# Interface mutations in an antibody Fv against a Geodermatophilus DUF2695 protein

Target, a DUF2695 domain-containing protein from Geodermatophilus (possibly a single domain): MAPTGDVAPGCEAALLPLDRSQLDALREHVEALLAAGGCDQTHRATDAWAADHGIAPDRLHQGLEEYGGFCDCEVVMNVDPALVFEPGGQTAGGPSSR

Starting Fv: VH: QVQLVQSGAEVKKPGSSVKVSCKASGGTFSRLVINWVRQAPGQGLEWMGGIYVILDTANYAQKFQGRVTITADKSTSTAYMELSSLRSEDTAVYYCARLVPGSRRRPYEEPVWGQGTTVTVSS VL: QSVLTQPPSASGTPGQRVTISCSGSSSNTDIISVNWYQQLPGTAPKLLIYDDNKRPSGVPDRFSGSKSGTSASLAISGLQSEDEADYYCAALLRSGPITVFGGGIKLTVL

Co-folded model of the target and the binder:
Amino acid sequence: MAPTGDVAPGCEAALLPLDRSQLDALREHVEALLAAGGCDQTHRATDAWAADHGIAPDRLHQGLEEYGGFCDCEVVMNVDPALVFEPGGQTAGGPSSR
Amino acid sequence: QVQLVQSGAEVKKPGSSVKVSCKASGGTFSRLVINWVRQAPGQGLEWMGGIYVILDTANYAQKFQGRVTITADKSTSTAYMELSSLRSEDTAVYYCARLVPGSRRRPYEEPVWGQGTTVTVSS
Amino acid sequence: QSVLTQPPSASGTPGQRVTISCSGSSSNTDIISVNWYQQLPGTAPKLLIYDDNKRPSGVPDRFSGSKSGTSASLAISGLQSEDEADYYCAALLRSGPITVFGGGIKLTVL
Repeated sequence: MAPTGDVAPGCEAALLPLDRSQLDALREHVEALLAAGGCDQTHRATDAWAADHGIAPDRLHQGLEEYGGFCDCEVVMNVDPALVFEPGGQTAGGPSSR
Repeated sequence: QVQLVQSGAEVKKPGSSVKVSCKASGGTFSRLVINWVRQAPGQGLEWMGGIYVILDTANYAQKFQGRVTITADKSTSTAYMELSSLRSEDTAVYYCARLVPGSRRRPYEEPVWGQGTTVTVSS
Repeated sequence: QSVLTQPPSASGTPGQRVTISCSGSSSNTDIISVNWYQQLPGTAPKLLIYDDNKRPSGVPDRFSGSKSGTSASLAISGLQSEDEADYYCAALLRSGPITVFGGGIKLTVL
């Protein structure tokens, strides 16, 4: 069951359940695993990292996909911390409690 | 502005291989995802695969897995697609392209197509 | 095997509104987004619609796209003779992600 991730009018909810340092860490983790074993066109490395950090994968996928991260390769290529956390991106929020 | 220029037309025999080049200019090559799409005469477009250049990582359509290899050479800003074990049904125009990623939050980037490379497979 | 089905042809007269359809299989919840391409003979495809319903700069607003479930549509209002072309839907699939093109539809302007 995939949540919608809808943002109510007048609410500035973060699209990713990550702060900037967590996104940097996720991308470093994923990039290292891609270098070692390539991309299998899934979020496998992302999901392993999320499990280790107590982050719900459905919520994380929804946020990553809003920024073009539909697989591990795309998380590294497309989910740019500058795009996410600079003016015009989402607020610099922490991860959602999970 | 990114431009993609492909190698010239090729005539090949069945069972051989072809390697098509795609030279990029006008942008940062390492930031590109280069896709390969082919079109047989009178037929539709068919995605073959693509390469995330900075990651040196290629993804392939299942139909072509095992016959196609997509690579990139950062020193020459050139991507390559090699198709092996050629058959007559591989006769097609082969395009390299930067396609639009499917996301709401990424800035729009204009798609770019190479001019196409005609590969003819005949005995 | 095509994940996306398009009728092989459609037609209309100048000034008419025509709708071109693209259907995924009923079991396919993988479709992330749909793009639409126009292709004139001897040329590379031209993007008309991306991300289901967005128009690139330079594409006339008489082209519009929509998506509902596994089905997508391209509508062309105020049909013109230069709209005679092949039209392809293309889907980005989650289980890849990979791109899949529909079989294409030849639009004839009568």

The site combines acidic residues (Glu65, Glu66, Glu74) with aromatic and nonpolar ones (Tyr67, Phe70, Cys73, Met77). In the starting design, CDR-H2 covers Cys73, Glu74 and Met77, CDR-H3 lies against Glu66, Tyr67 and Asn78, and the light chain reaches Glu65 and Phe70. Binder residues carry the prefix H: (heavy) or L: (light), target residues have none, and numbering is sequential along each chain.

All structures and effects come from modelling and remain plausible but untested predictions. Each mutant is built on, and compared with, the best design so far.

## 1. H:P107Y

H:P107Y is predicted to weaken binding greatly. H:Pro107 in CDR-H3 rests against Leu83, whereas the mutant cannot be placed reliably on the target. Tyrosine may be too bulky here, or the loop may need the rigidity of proline, which is retained.

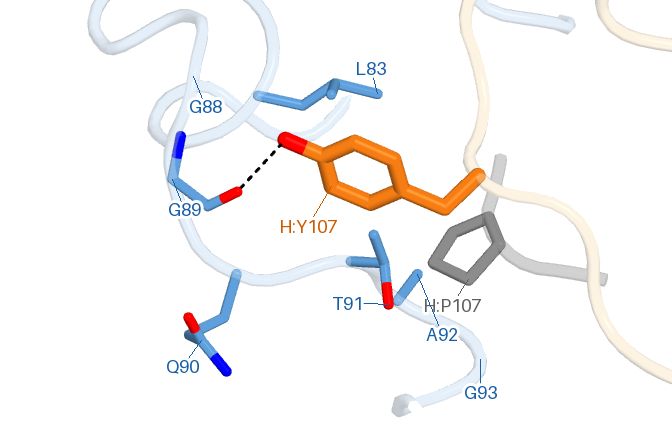
H:P107Y near target Leu83 and Gly88 to Gly93, with the old side chain in gray, the new one in orange and target residues in blue. The close-ups each come from a single predicted structure, whose polar contacts are dashed; the text counts only contacts that most of the models share.

## 2. H:R105N

With H:R105N, predicted affinity falls sharply. H:Arg105 lies against Leu15, Glu66 and Tyr67 and shares a backbone hydrogen bond with Glu66. The mutant yields no dependable complex and is dropped. Asparagine may be too short to cover this surface, or may favor another backbone shape.

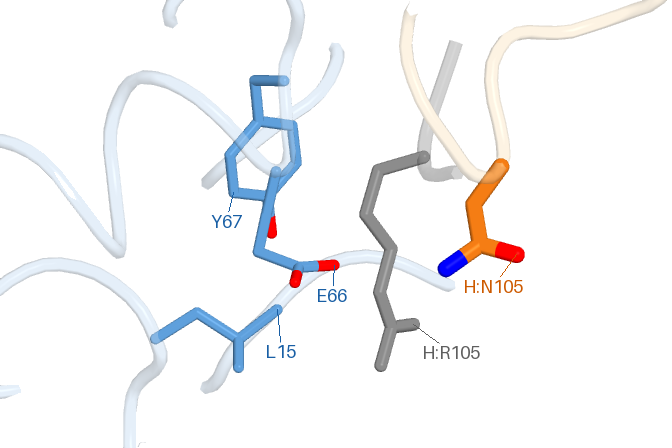
H:R105N overlaid on the earlier design's pose, beside target Leu15, Glu66 and Tyr67.

## 3. H:S103D/L:P97E

The pair H:S103D/L:P97E causes a large fall in predicted affinity. H:Ser103 skims Glu65 to Gly68, and L:Pro97 sits against Phe70, Cys71 and Glu74. The mutant's binding geometry is uncertain. Both mutations put negative charge near target glutamates, so repulsion is plausible, but their effects cannot be separated. Neither is kept.

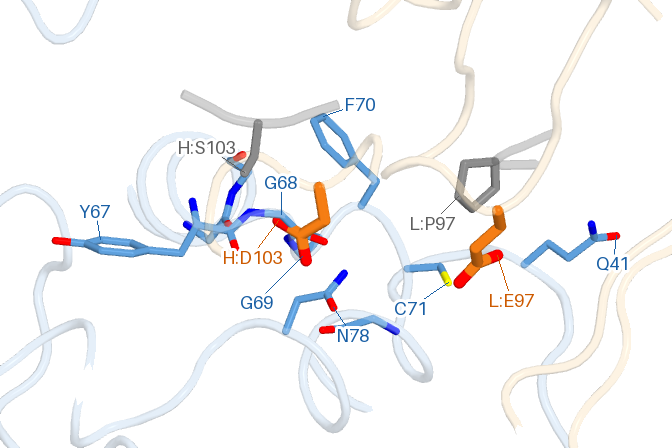
H:S103D/L:P97E superimposed on the earlier design's pose, with target residues including Glu65, Tyr67, Phe70 and Glu74.

## 4. H:G102P/H:S103G

The pair H:G102P/H:S103G is predicted to strengthen binding. H:Gly102 only grazes Phe70, whereas proline settles against Gly68 and Phe70. H:Gly103 remains in light contact with Glu65 to Gly68 and also brushes Phe70, on which L:Pro97 no longer rests. Proline may add nonpolar surface and stiffen the loop while glycine eases the adjoining turn. Both mutations are carried forward.

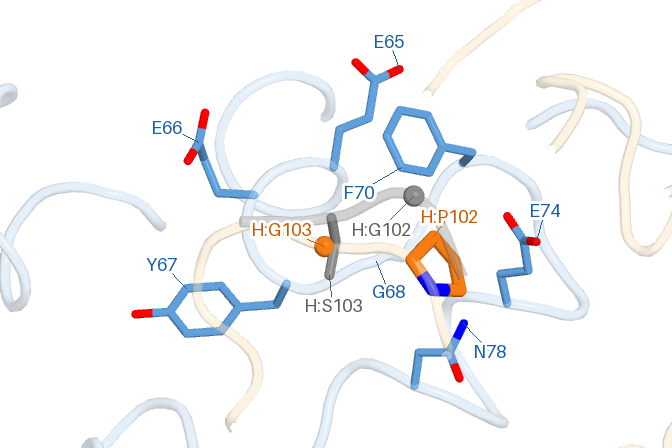
H:G102P/H:S103G with target Glu65 to Gly68, Phe70, Glu74 and Asn78.

## 5. H:Y52K

H:Y52K leaves predicted affinity about the same. H:Tyr52 in CDR-H2 contacts Cys73, Glu74 and Met77 and hydrogen-bonds to Glu74. Lysine keeps the packing against Cys73 and Met77 but forms no salt bridge with Glu74. The nonpolar contacts may therefore matter more than the hydrogen bond. Tyrosine stays.

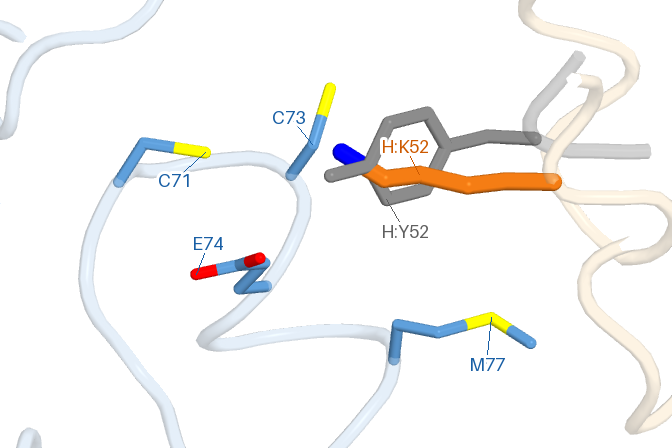
H:Y52K beside target Cys71, Cys73, Glu74 and Met77.

## 6. H:R106G/L:I32R

Predicted affinity falls with H:R106G/L:I32R. H:Arg106 lies along Tyr67 and Asn78 and hydrogen-bonds to the Asn78 backbone, whereas glycine merely brushes Leu83. In CDR-L1, L:Arg32 preserves the Phe70 contact and adds a salt bridge with Glu74. A looser CDR-H3 could outweigh that gain, though either mutation may be responsible. Both are discarded.

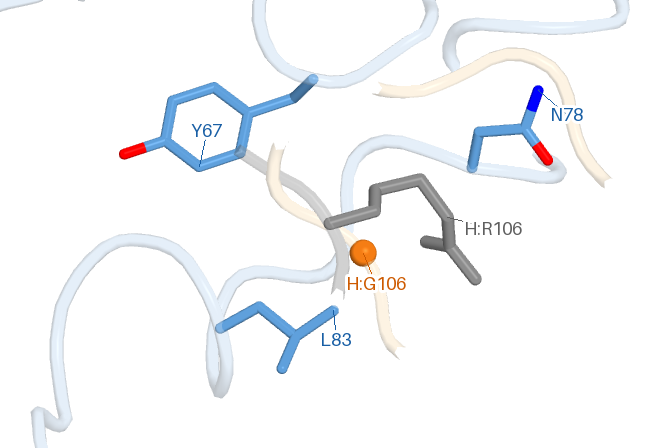
H:R106G with target Tyr67, Asn78 and Leu83.

## 7. H:R106A

H:R106A makes little difference to predicted affinity. Alanine gives up the Asn78 interactions and only grazes Glu66 and Tyr67, while H:Thr57 gains packing against Cys39. The arginine side chain thus seems dispensable, which points to glycine's flexibility or L:Arg32 as the problem in the previous mutant. Alanine is not adopted.

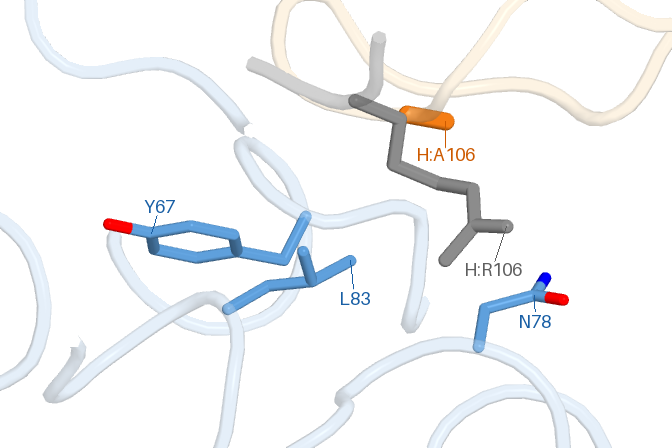
H:R106A with target Tyr67, Asn78 and Leu83.

## 8. H:R104M

For H:R104M, predicted affinity falls steeply. H:Arg104 forms a main-chain hydrogen bond with the Glu66 backbone, and the mutant has no well-defined placement. Methionine could make the same bond, so that contact does not explain the result. Losing positive charge beside an acidic patch might. Arginine remains.

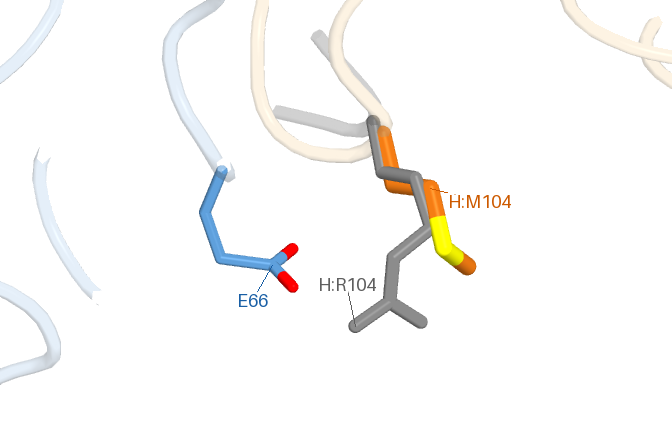
H:R104M next to target Glu66.

## 9. H:T57I

Predicted affinity rises with H:T57I. In the best design so far, H:Thr57 of CDR-H2 makes only glancing contact with Cys39 and Cys73. Isoleucine fits against both and reaches Leu34, so a larger, nonpolar side chain appears to suit this hydrophobic patch. The mutation is carried forward.

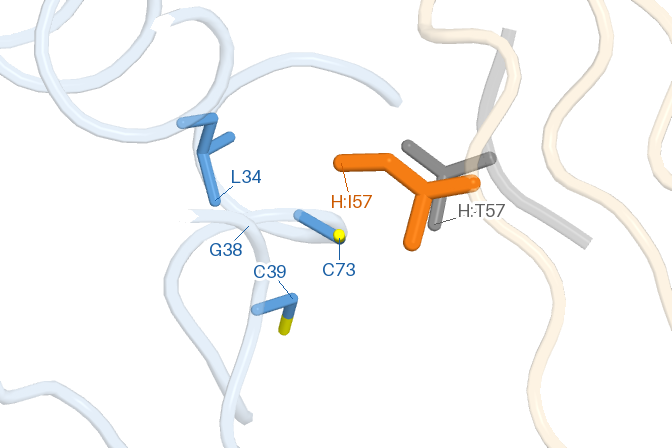
H:T57I among target Leu34, Gly38, Cys39 and Cys73.

## 10. L:R94H

With L:R94H, predicted affinity is essentially unchanged. L:Arg94 in CDR-L3 forms a salt bridge with Glu65, whereas histidine only skims Glu65 and Phe70. The ion pair seems to contribute little, perhaps because water competes for both charges. Arginine is retained.

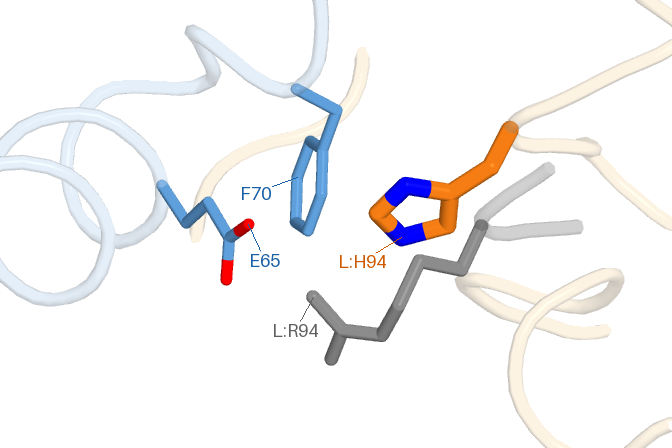
L:R94H near target Glu65 and Phe70.

## 11. H:G103S

The reversion H:G103S is predicted to weaken binding. Where glycine touches the target lightly, serine hydrogen-bonds to the Glu66 backbone and presses on Tyr67, but H:Arg105 loses a hydrogen bond to the Thr91 backbone. The added contacts may come at the cost of loop strain. This mutant isolates a benefit of glycine beside H:Pro102, and glycine stays.

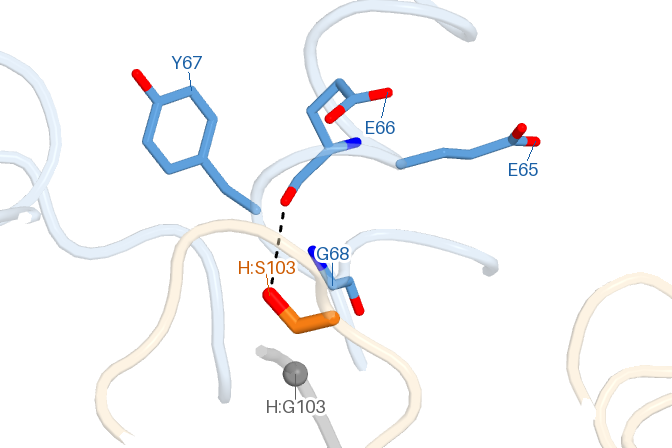
H:G103S alongside target Glu65 to Gly68.

## 12. H:G103Y/L:I32E

H:G103Y/L:I32E is predicted to weaken binding severely. Tyrosine contacts Tyr67 and Gly68, and both it and H:Arg106 gain hydrogen bonds to Asn78. However, H:Pro102 loses its hold on Gly68 and Phe70, and H:Arg104 its backbone bond to Glu66. L:Glu32 still meets Phe70. Tyrosine may displace the loop, and glutamate may be repelled by the acidic surface. Neither is kept.

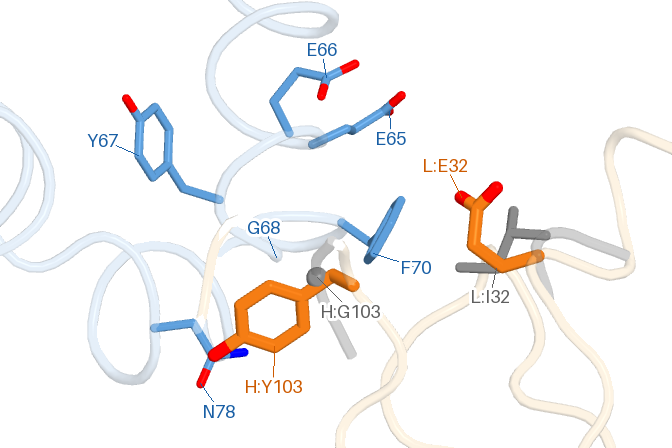
H:G103Y/L:I32E with target Glu65 to Gly68, Phe70 and Asn78.

## 13. H:R105Q

Predicted affinity holds roughly steady with H:R105Q. Glutamine preserves the Leu15, Glu66 and Tyr67 contacts and the backbone pairing with Glu66, trading the hydrogen bond to Thr91 for another to Glu66. Set against the asparagine mutant, albeit made in an earlier background, this suggests that reach matters more than charge. Arginine stays.

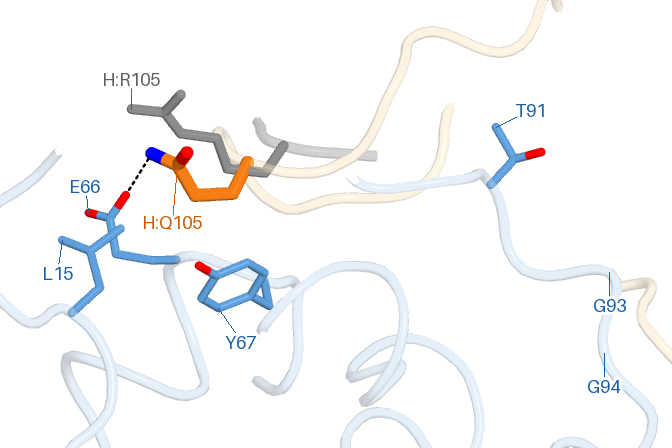
H:R105Q with target residues including Leu15, Glu66, Tyr67 and Thr91.

## 14. H:G103K/L:P97N

With H:G103K/L:P97N, predicted affinity falls sharply. Lysine finds no stable target contact, and asparagine only brushes Glu74, where L:Pro97 had rested on Cys71 and Glu74. H:Pro102 also loses Gly68, H:Arg104 its backbone bond to Glu66, and H:Arg106 its packing against Tyr67. Bulk at H:103 may again disturb CDR-H3, although removing the proline could contribute. Both mutations are dropped.

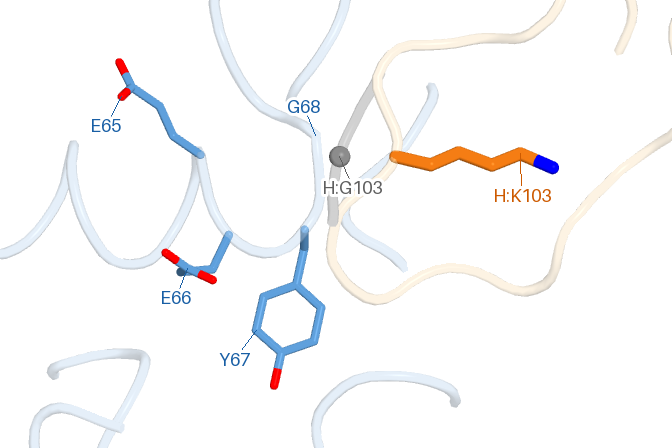
H:G103K alongside target Glu65 to Gly68.

## 15. H:I54L

H:I54L is predicted to strengthen binding. Both isomers contact Met77 from CDR-H2, and H:Arg105 loses its hydrogen bond to Thr91, so the contacts do not explain the gain. Leucine's different branching may simply fit better. The mutation joins the best design so far.

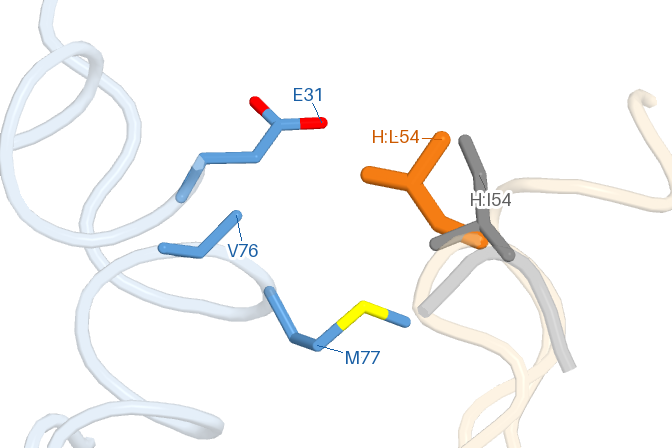
H:I54L near target Glu31, Val76 and Met77.

## 16. H:Y52T/H:L54F

Predicted affinity falls for H:Y52T/H:L54F. Threonine keeps Met77 but loses Cys73 and Glu74, including the hydrogen bond. Phenylalanine extends beyond Met77 to Glu31 and Val76, while H:Leu55 loses Met77. A side chain too short at H:52, crowding at H:54, or both could be responsible. The pair is not adopted.

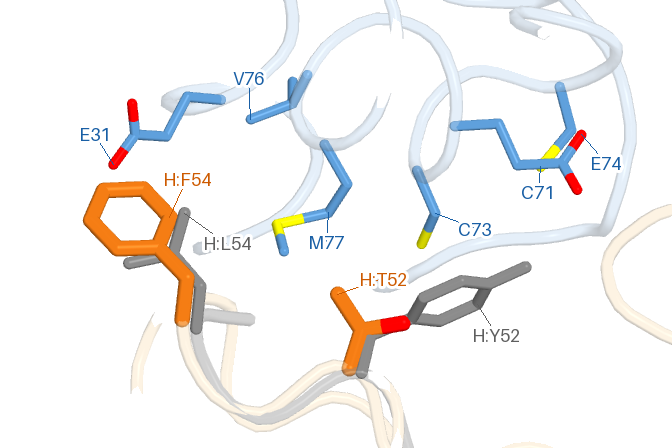
H:Y52T/H:L54F with target residues including Glu31, Cys73, Glu74, Val76 and Met77.

## 17. L:I32W

L:I32W has no clear effect on predicted affinity. Tryptophan retains isoleucine's contact with Phe70 and spreads onto Glu65 and Glu66. Meanwhile, H:Leu55 loses contact with Leu34 and H:Arg106 its bond to the Asn78 backbone, possibly offsetting the added surface. Isoleucine remains.

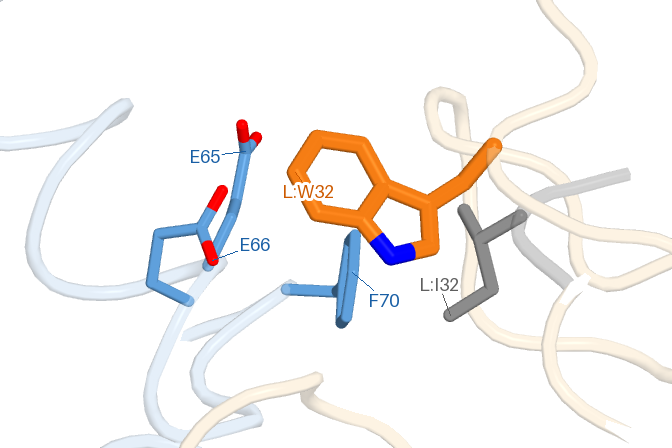
L:I32W beside target Glu65, Glu66 and Phe70.

## The resulting design and the target's preferences

The best design overall carries H:I54L/H:T57I/H:G102P/H:S103G. Its predicted affinity is far higher than that of the starting Fv, and its interface is modelled with confidence.

Final Fv: VH: QVQLVQSGAEVKKPGSSVKVSCKASGGTFSRLVINWVRQAPGQGLEWMGGIYVLLDIANYAQKFQGRVTITADKSTSTAYMELSSLRSEDTAVYYCARLVPPGRRRPYEEPVWGQGTTVTVSS VL: QSVLTQPPSASGTPGQRVTISCSGSSSNTDIISVNWYQQLPGTAPKLLIYDDNKRPSGVPDRFSGSKSGTSASLAISGLQSEDEADYYCAALLRSGPITVFGGGIKLTVL

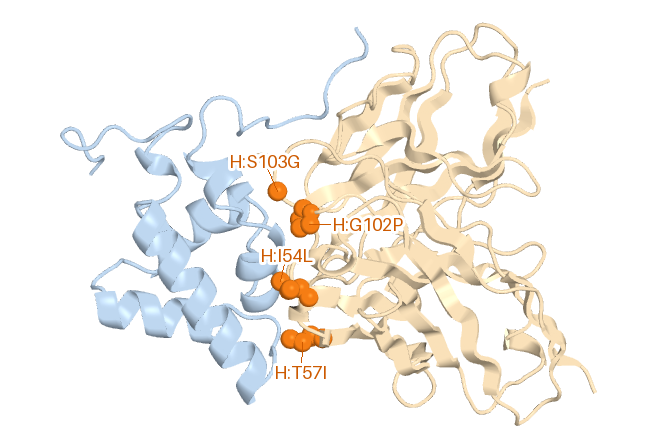
The whole final complex, with the target in pale blue, the binder in pale orange and side chains that differ from the start as orange spheres.

The predictions favor a CDR-H3 that lies closely along target Glu66 to Phe70. H:Pro102 covers Gly68 and Phe70, glycine is preferred at H:103, and the backbones of H:104 and H:105 pair with Glu66. Arginine is favored over methionine at H:104 and forms a salt bridge with Glu66 in the final model. H:105 suits a long polar side chain, either arginine or glutamine, and H:107 suits proline against Leu83.

In CDR-H2, they favor aliphatic residues over the patch formed by Leu34, Cys39, Cys73 and Met77: leucine at H:54 and isoleucine at H:57, flanking H:Leu55. At H:52, tyrosine and lysine both span Cys73 and Met77 and fare similarly. There is also latitude for alanine at H:106, tryptophan at L:32 and histidine at L:94.

The predictions argue against adding a side chain at H:103, shortening H:105 to asparagine or placing tyrosine at H:107. Acidic residues near the target's glutamates and replacements of L:Pro97 also look unfavorable, although that evidence comes only from double mutants. Across the site, preserving the fit of CDR-H3 and filling the hydrophobic patch appear to do more for predicted affinity than adding hydrogen bonds or salt bridges.